# An antibody Fv against a putative pterin dehydratase

The starting design was an antibody Fv that sat against a largely helical face of its target, the putative pterin-4-alpha-carbinolamine dehydratase of Thermosynechococcus vestitus.

Target: MAERLSPADIEAQLANLPGWKQVGDRLEQTFTFKDFLGSIAFVNRLVDPAEQAGHHPDLSISWNRVTVCLTTHDVGGITQKDIDLAKVISNLAVV

Starting design: VH: QVQLVQSGAEVKKPGASVKVSCKAFGYNFLDNAIHWVRQAPGQGLEWVGWIFPDVGMTNYAQKFQGRVTMTRDTSISTAYMELSRLRSDDTAVYYCARLQGRNPDNDIWGQGTMVTVSS VL: DIQMTQSPSSVSASVGDRVTIACRASESIISYVNWYQQRPGKAPQLLIYANDDLASGVPSRFSGSGSGTDFTLTINSLQPEDFATYYCQQGYYSSHTFGGGTKLEIK

This is the structural model for those sequences.
């Protein structure tokens, strides 16, 4: 279901997404690792979940930090797909 | 106290299916993936897959793709693993586990469920 | 899938000995290997994570090392409670793989 979430819905969902924030029409979080190799390992763990969801984040890697941005381009905003994938990504960043 | 409690032992015939349950206690079931790992008698550990309970996303070992289905019921904090078209070499103890590689206090294993496949 | 090849399949040793167990990945997993201990009749327990970090409550006689494809678990000054089977496991990707196991027996 690719309906654009209302600002109120997004705010309610963010209460359950520690470390994520809304930046314009996007969800964003930066994950920090021990080193560059940790950043690359995290990115590799995202591949299968993103492919399975048919939904892909924008990624920016800066040494030991990975910034993950999620939006649904088709609707120009944040959908439940973005929220669901953000939850999965947070679970994969534990290591 | 945090624990995972699994359903009881099963005896099945070749070609049947089995569904093992894993109920979570003492933590928010939605927060972590549940992994399934099996161990045939006298053999090593074999990872089957995981399910992330909040959204229901799954990831299966290639060997089990097409035969395993992992589901959950979030209203009762329970994960399930169903294995179909059983063969005698599927005889094993099946564990569910919450695995947190960098946080050993979060690594919780169920007690295991023996599944026996025999004619 | 990444294969994890573990050797030896069994080792016999005396209390006080130093034991080394090897694990090889079929492709580089950098340093994302974990080690599990399994006592007879029990579920596995995490021993070492991320190659060389000890899990909570694990004695310092256990250590891990390696990188790329080749990893080792070392037990210094083997104790009676260390008789168990040891497994390496990769968690570099979202899918996991265990090694075949090494059974440690008292001589």
């Amino acid at each position: 279901m690719a309906e654009r979430l209302s600002p109120a819905d997004i705010e309610a969902q963010l209460a359950n997404l520690p470390g994520w924030k809304q930046v314009g029409d996007r969800l964003e979080q930066t994950f920090t690792f021990k080193d560059f190799l940790g950043s690359i390992a995290f990115v590799n763990r995202l591949v299968d979940p993103a492919e399975q969801a048919g939904h892909h984040p924008d990624l920016s890697i800066s040494w030991n930090r990975v910034t993950v941005c999620l939006t649904t381009h088709d609707v120009g905003g944040i959908t439940q797909k973005d929220i669901d994938l953000a939850k999965v990504i947070s679970n994969l960043a534990v290591v | 106290q945090v624990q995972l409690v699994q359903s009881g032992a099963e005896v099945k015939k070749p070609g049947a299916s089995v569904k093992v349950s894993c109920k979570a206690f003492g933590y928010n079931f939605l927060d972590n993936a549940i992994h399934w790992v099996r161990q045939a008698p006298g053999q090593g550990l074999e990872w089957v897959g995981w399910i992330f309970p909040d959204v229901g996303m799954t990831n299966y070992a290639q060997k089990f793709q097409g035969r395993v289905t992992m589901t959950r019921d979030t209203s009762i904090s329970t994960a399930y693993m169903e294995l179909s078209r059983l063969r005698s070499d599927d005889t094993a103890v099946y564990y569910c586990a919450r695995l947190q590689g960098r946080n050993p206090d979060n690594d919780i294993w169920g007690q295991g469920t023996m599944v026996t496949v025999s004619s | 899938d990444i294969q994890m090849t573990q050797s030896p399949s069994s080792v016999s040793a005396s209390v006080g000995d130093r034991v080394t167990i090897a694990c090889r990945a079929s492709e580089s997993i950098i340093s994302y290997v974990n080690w599990y201990q399994q006592r007879p009749g029990k579920a596995p327990q995490l021993l070492i994570y991320a190659n060389d970090d000890l899990a909570s409550g694990v004695p310092s006689r256990f250590s891990g090392s390696g990188s790329g494809t080749d990893f080792t678990l070392t037990i210094n000054s083997l104790q009676p409670e260390d008789f168990a089977t040891y497994y390496c496991q990769q968690g570099y990707y979202s899918s996991h793989t265990f090694g075949g196991g090494t059974k440690l027996e008292i001589k």

Residues are numbered sequentially along each chain, not by an antibody scheme. All structures and binding outcomes here were computed, and none was tested by experiment.

CDR-H2 supplied much of the interface. Heavy Phe52 lay against target Lys87, Val88 and Asn91, heavy Asp54 formed a salt bridge with that lysine, and heavy Met57 rested on target Pro49 and Val88. The light chain met the helix carrying target Leu37, Ala41 and Asn44. A script chose the edits, making each variant from the best design so far, called the working design.

## The heavy-chain loops

Relative to the starting design, heavy Met57→Ser with heavy Gly101→Ile made the predicted interaction far weaker. Met57 had covered target Pro49 and Val88, while Gly101 had only grazed target Val95. The variant could not be placed reliably on the target, so there were no new contacts to compare. Losing methionine's long nonpolar side chain may have hurt, but the edits were not tried separately.

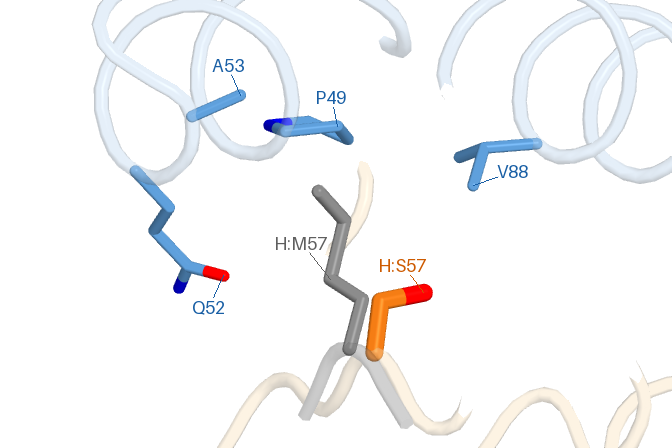
Heavy Met57→Ser, with the old side chain in gray, the new one in orange, and target Pro49, Gln52, Ala53 and Val88 in blue. Each close-up shows one of several predicted models, with close polar atoms joined by dashes; some don't hold up in repeat predictions, and the text doesn't count them.

Heavy Thr58→Gln and Arg102→Ser were expected to raise affinity, and this variant became the working design. Position 58 kept its backbone hydrogen bond to target Gln52. In CDR-H3, arginine had leaned on target Val95, whereas serine only brushed Val94 and Val95. Heavy Met57, heavy Gln100 and light Ile30 gained packing on target Gln52, Val94 and Ile40, respectively, although heavy Asp31 lost its backbone bond to target Asn91. A smaller residue at 102 may have let the Fv settle differently.

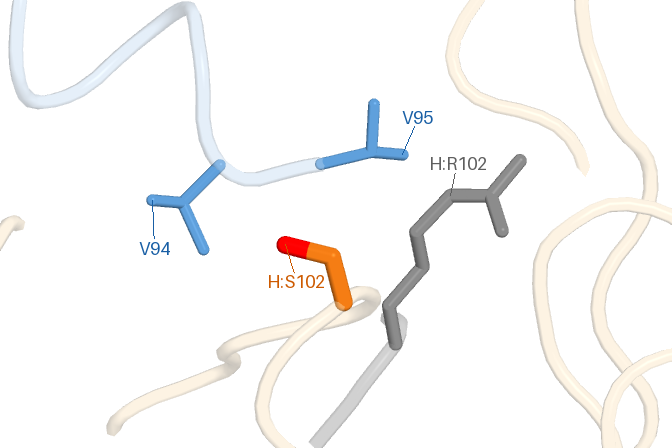
Heavy Arg102→Ser beside target Val94 and Val95.

The variant with heavy Asn28→Thr, Ala33→Leu and Gly101→Gln was predicted to bind far worse and was dropped. Position 28 had no lasting contact before or after, and Leu33, like the alanine, only skimmed the target near Asn91. Gln101 hydrogen-bonded to target Arg45, whereas the glycine had sat by Val94 and Val95. The whole pose shifted and the recently gained packing disappeared, which may have outweighed the new hydrogen bonding.

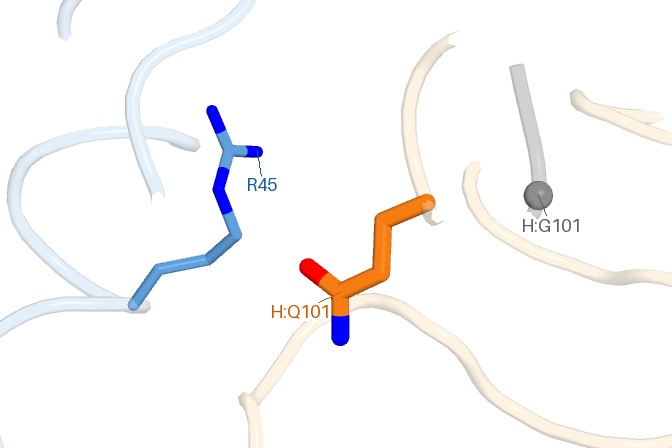
Heavy Gly101→Gln and target Arg45, with the old binder laid onto the new pose.

Compared with the working design, heavy Ala33→Asn, Phe52→Tyr and Gly101→Phe weakened the modelled interaction and were not kept. Asn33 hydrogen-bonded to target Asn91, Tyr52 retained the ring's packing while bonding to the backbone of target Lys87, and Phe101 lay on target Val95. However, light Ile30 left target Ile40, and light Tyr32 lost a hydrogen bond to target Asp35. The heavy chain's gains may have come at the light chain's expense.

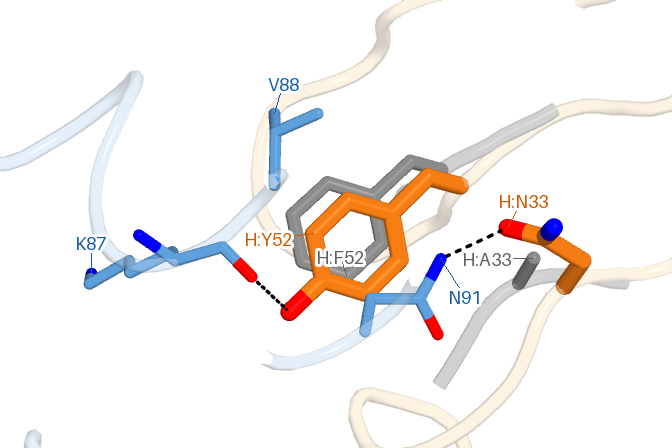
Heavy Phe52→Tyr and Ala33→Asn with target Lys87, Val88 and Asn91.

## CDR-L3 and the heavy chain beside it

Light Tyr93→Gly was expected to raise affinity slightly and was carried forward. The tyrosine had rested on target Asn44, while glycine made only faint contact with Asn44 and Arg45. Neighbouring light Ser94 gained a hydrogen bond to target Asp48, and heavy Gln100 lost its packing on target Val94. Glycine's flexibility may have helped the loop adjust to the helix.

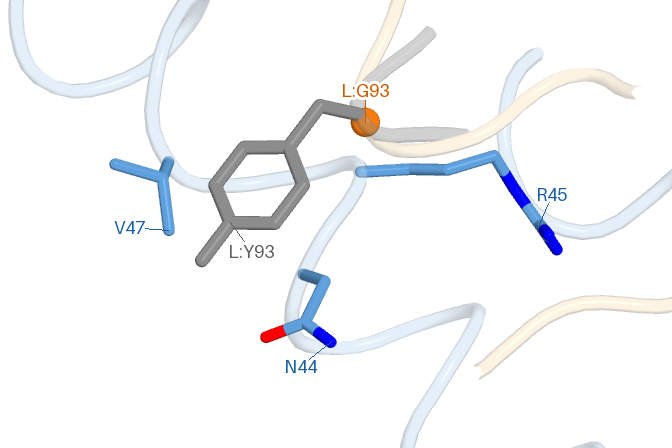
Light Tyr93→Gly near target Asn44, Arg45 and Val47.

The heavy Gln58→Thr variant, which restored the starting residue, was predicted to bind worse, so glutamine stayed. Either residue bonded to target Gln52 through its own backbone. Elsewhere, heavy Trp50 gained contact with target Pro49, and light Tyr32 lost its bond to the backbone of target Gly38. The contacts at position 58 did not explain the difference.

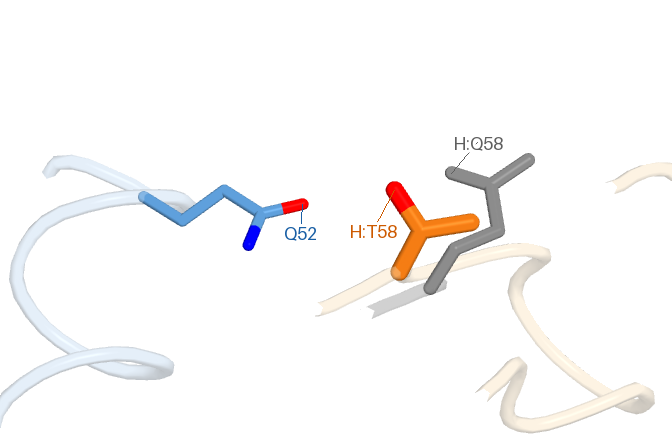
Heavy Gln58→Thr beside target Gln52.

Together, heavy Ala33→Leu, heavy Gln100→Leu and light Tyr92→Pro strengthened the predicted interaction, giving a new working design. Where alanine had hardly reached target Asn91, Leu33 packed against it and made a backbone hydrogen bond to it. Heavy Asp31 also regained its backbone bond there. Leu100 and Pro92 gave up their predecessors' marginal contacts with target Val94 and Asn44. A closer fit around Asn91 is a plausible cause, but Leu33 was never tried alone and had also appeared in a far worse variant.

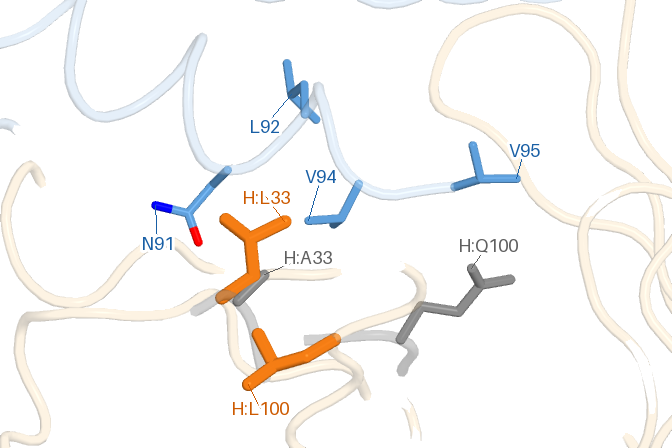
Heavy Ala33→Leu and Gln100→Leu with target Asn91, Leu92, Val94 and Val95.

## CDR-L1 and the target's C-terminal end

Heavy Asn59→His, light Tyr32→Lys and light Gly93→Asp were expected to lower affinity sharply and were discarded. His59 made firmer contact with target Asp48, and Asp93 only grazed target Arg45. Light Tyr32 had lain across target Leu37, Gly38 and Val95 while hydrogen-bonding to Asp35 and the Gly38 backbone. Lysine offered only a salt bridge to Asp35, probably a poor exchange for a ring that supplied both packing and polar contacts.

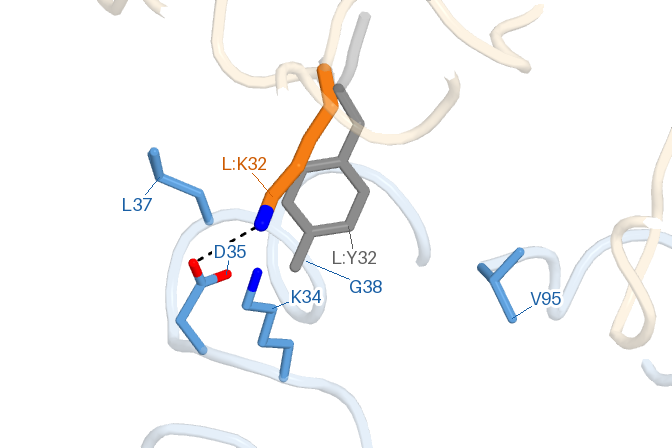
Light Tyr32→Lys among target Lys34, Asp35, Leu37, Gly38 and Val95.

The heavy Asn32→Thr variant was predicted to bind about equally well, leaving the working design unchanged. Both small polar side chains barely reached target Asn91. Other contacts rearranged, with heavy Leu100 meeting target Val95 and light Pro92 meeting target Arg45, but to no clear net benefit.

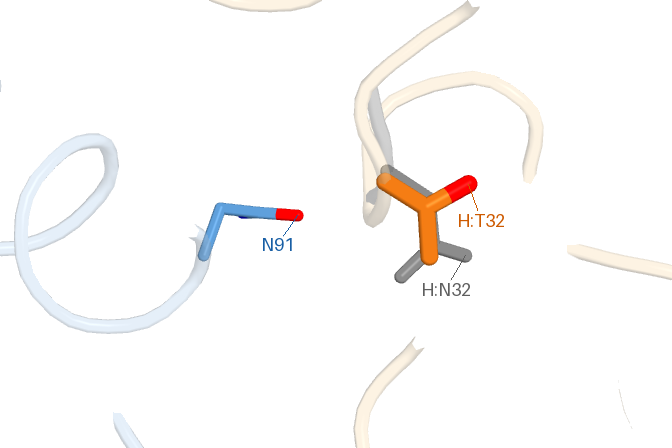
Heavy Asn32→Thr near target Asn91.

Heavy Gly101→Leu with light Ser31→Gly made the computed interaction neither stronger nor weaker, and the pair was not adopted. Leu101 gained a backbone-to-backbone hydrogen bond with target Val94 and rested on Val95. Light position 31 stayed at the fringe of target Leu37 and Ala41, while light Tyr32 lost its packing on Leu37. Gains and losses may have cancelled. In this setting, at least, heavy position 101 had room for a sizeable side chain.

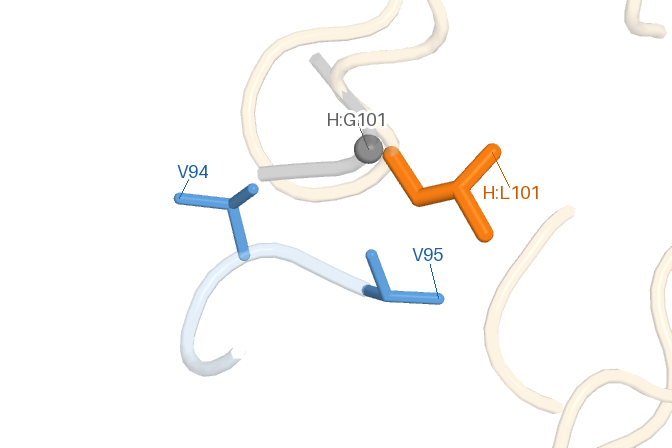
Heavy Gly101→Leu beside target Val94 and Val95.

## CDR-H2 and the contacts on either side

Heavy Leu33→Tyr and Met57→Ile were expected to lower affinity greatly, and neither was kept. Tyr33 lay against target Asn91 and Leu92 but lacked the backbone bond that Leu33 had made. Ile57 touched target Pro49, Gln52 and Val88, just as methionine had. A bulky ring or a stiffer, branched side chain may have fitted less comfortably, but the contacts did not account for so large a drop.

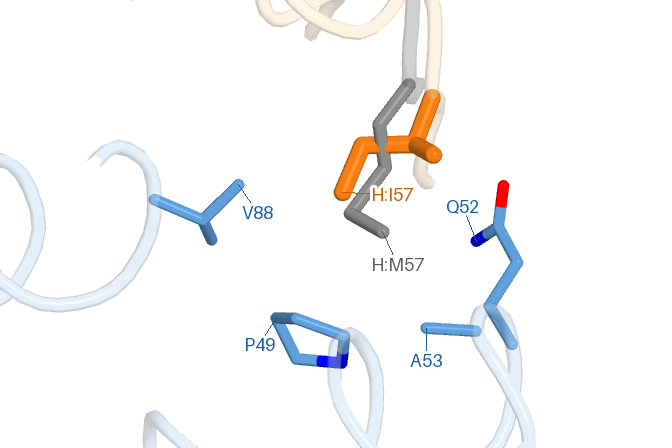
Heavy Met57→Ile with target Pro49, Gln52, Ala53 and Val88.

The variant with heavy Trp50→Leu and light Asp52→Tyr was predicted to bind worse and was set aside. Tryptophan had reached target Leu92, and the aspartate, in CDR-L2, had formed a salt bridge with target Lys34. Neither replacement kept a consistent contact. Leucine's shorter reach and tyrosine's lack of charge could each have contributed.

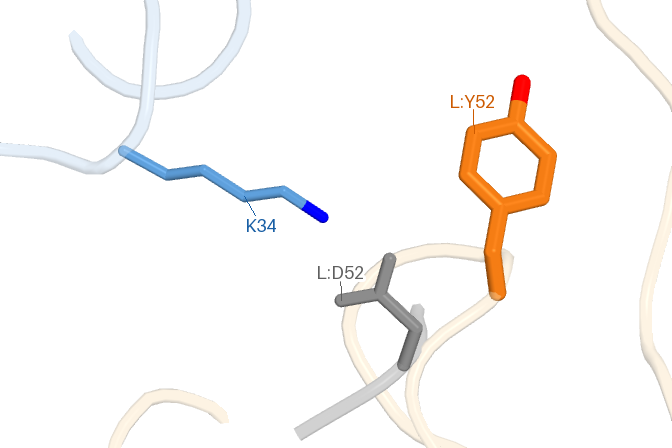
Light Asp52→Tyr beside target Lys34.

Relative to the working design, heavy Val55→Arg with light Tyr32→Ser made the predicted interaction far weaker, so both were dropped. Arginine kept valine's contact with target Asp84 and added a salt bridge. Serine touched only target Val95, giving up the tyrosine's contacts with Asp35, Leu37 and Gly38. Heavy Met57 also came away from target Pro49 and Gln52. Again a new salt bridge seemed unable to make up for losing light Tyr32, although that loss was never tested alone.

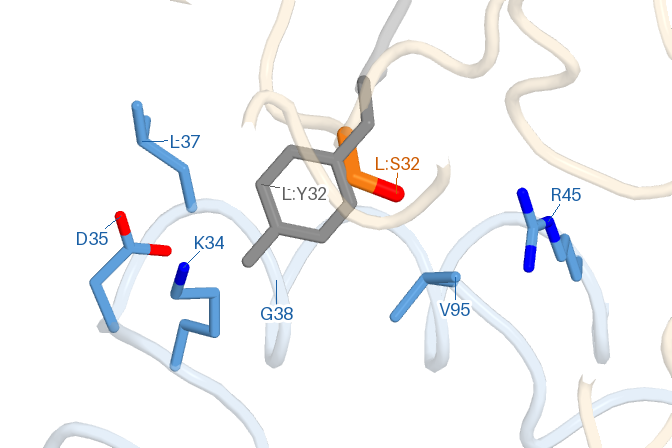
Light Tyr32→Ser among target Lys34, Asp35, Leu37, Gly38, Arg45 and Val95.

Heavy Asp31→Thr and Phe52→Gln were expected to raise affinity slightly, and both entered the working design. Thr31 preserved the backbone bond to target Asn91. Heavy Gln52 gave up the ring's contact with target Lys87, stayed on Val88 and hydrogen-bonded to Asn91. Heavy Val55 gained packing on target Lys87 and Val88, while heavy Leu33 lost its backbone bond. Glutamine may suit this partly polar patch because it can both pack and hydrogen-bond.

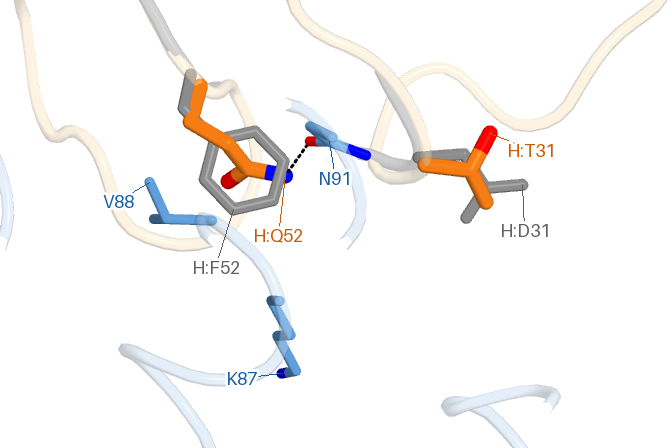
Heavy Phe52→Gln and Asp31→Thr with target Lys87, Val88 and Asn91.

The heavy Gln58→Thr variant, made again in this newer background, was predicted to bind about equally well, and glutamine remained. The backbone bond to target Gln52 persisted and no other contact changed. Glutamine's earlier advantage apparently depended on the rest of the design.

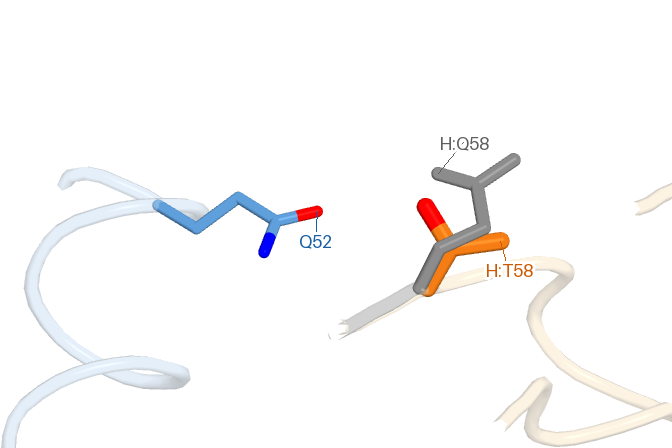
Heavy Gln58→Thr next to target Gln52.

## The whole interface

The best design carried heavy Asp31→Thr, Ala33→Leu, Phe52→Gln, Thr58→Gln, Gln100→Leu and Arg102→Ser, with light Tyr92→Pro and Tyr93→Gly. It was predicted to bind far better than the starting design, and its interface was modelled with confidence.

Final design: VH: QVQLVQSGAEVKKPGASVKVSCKAFGYNFLTNLIHWVRQAPGQGLEWVGWIQPDVGMQNYAQKFQGRVTMTRDTSISTAYMELSRLRSDDTAVYYCARLLGSNPDNDIWGQGTMVTVSS VL: DIQMTQSPSSVSASVGDRVTIACRASESIISYVNWYQQRPGKAPQLLIYANDDLASGVPSRFSGSGSGTDFTLTINSLQPEDFATYYCQQGPGSSHTFGGGTKLEIK

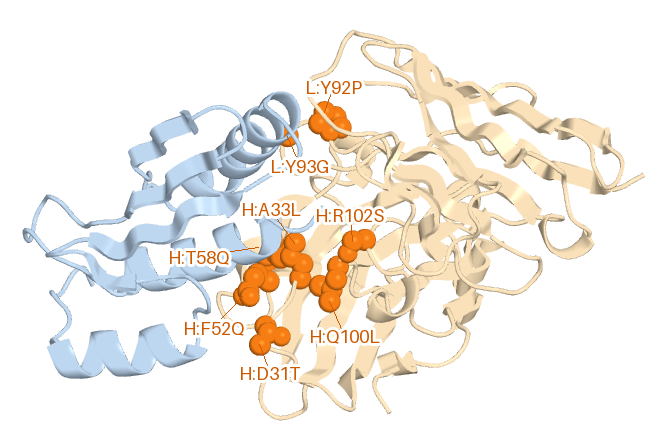
The final complex, with the target in pale blue, the binder in pale orange and the side chains that differ from the start as orange spheres.

## What this target wants from a binder

On the heavy chain, the predictions favored a mix of packing and hydrogen bonding around target Asn91: a backbone bond from position 31, leucine at 33 and, by a small margin, glutamine at 52. These residues arrived in combined edits, so their individual worth is uncertain. Nonpolar heavy Trp50, Val55 and Met57 together covered target Pro49, Val88 and Leu92, while acidic heavy Asp54 paired with target Lys87. Heavy position 58 bonded through its backbone, and glutamine did at least as well as threonine there.

On the light chain, the favored designs kept tyrosine at 32 to pack and hydrogen-bond around target Asp35 to Gly38. They also had nonpolar Ile30 against target Ile40 and Ala41, and acidic Asp52 and Asp53 facing target Lys34. Glycine was slightly preferred to tyrosine at light 93.

The predictions argued most strongly against combinations that replaced light Tyr32 or heavy Met57, or that shifted the pose, and also against losing heavy Trp50 and light Asp52 together. Larger residues at heavy 101 never appeared in an improved variant. Several variants gained a hydrogen bond or salt bridge and still fared worse, so a new contact is best weighed against whatever the rest of the interface gives up.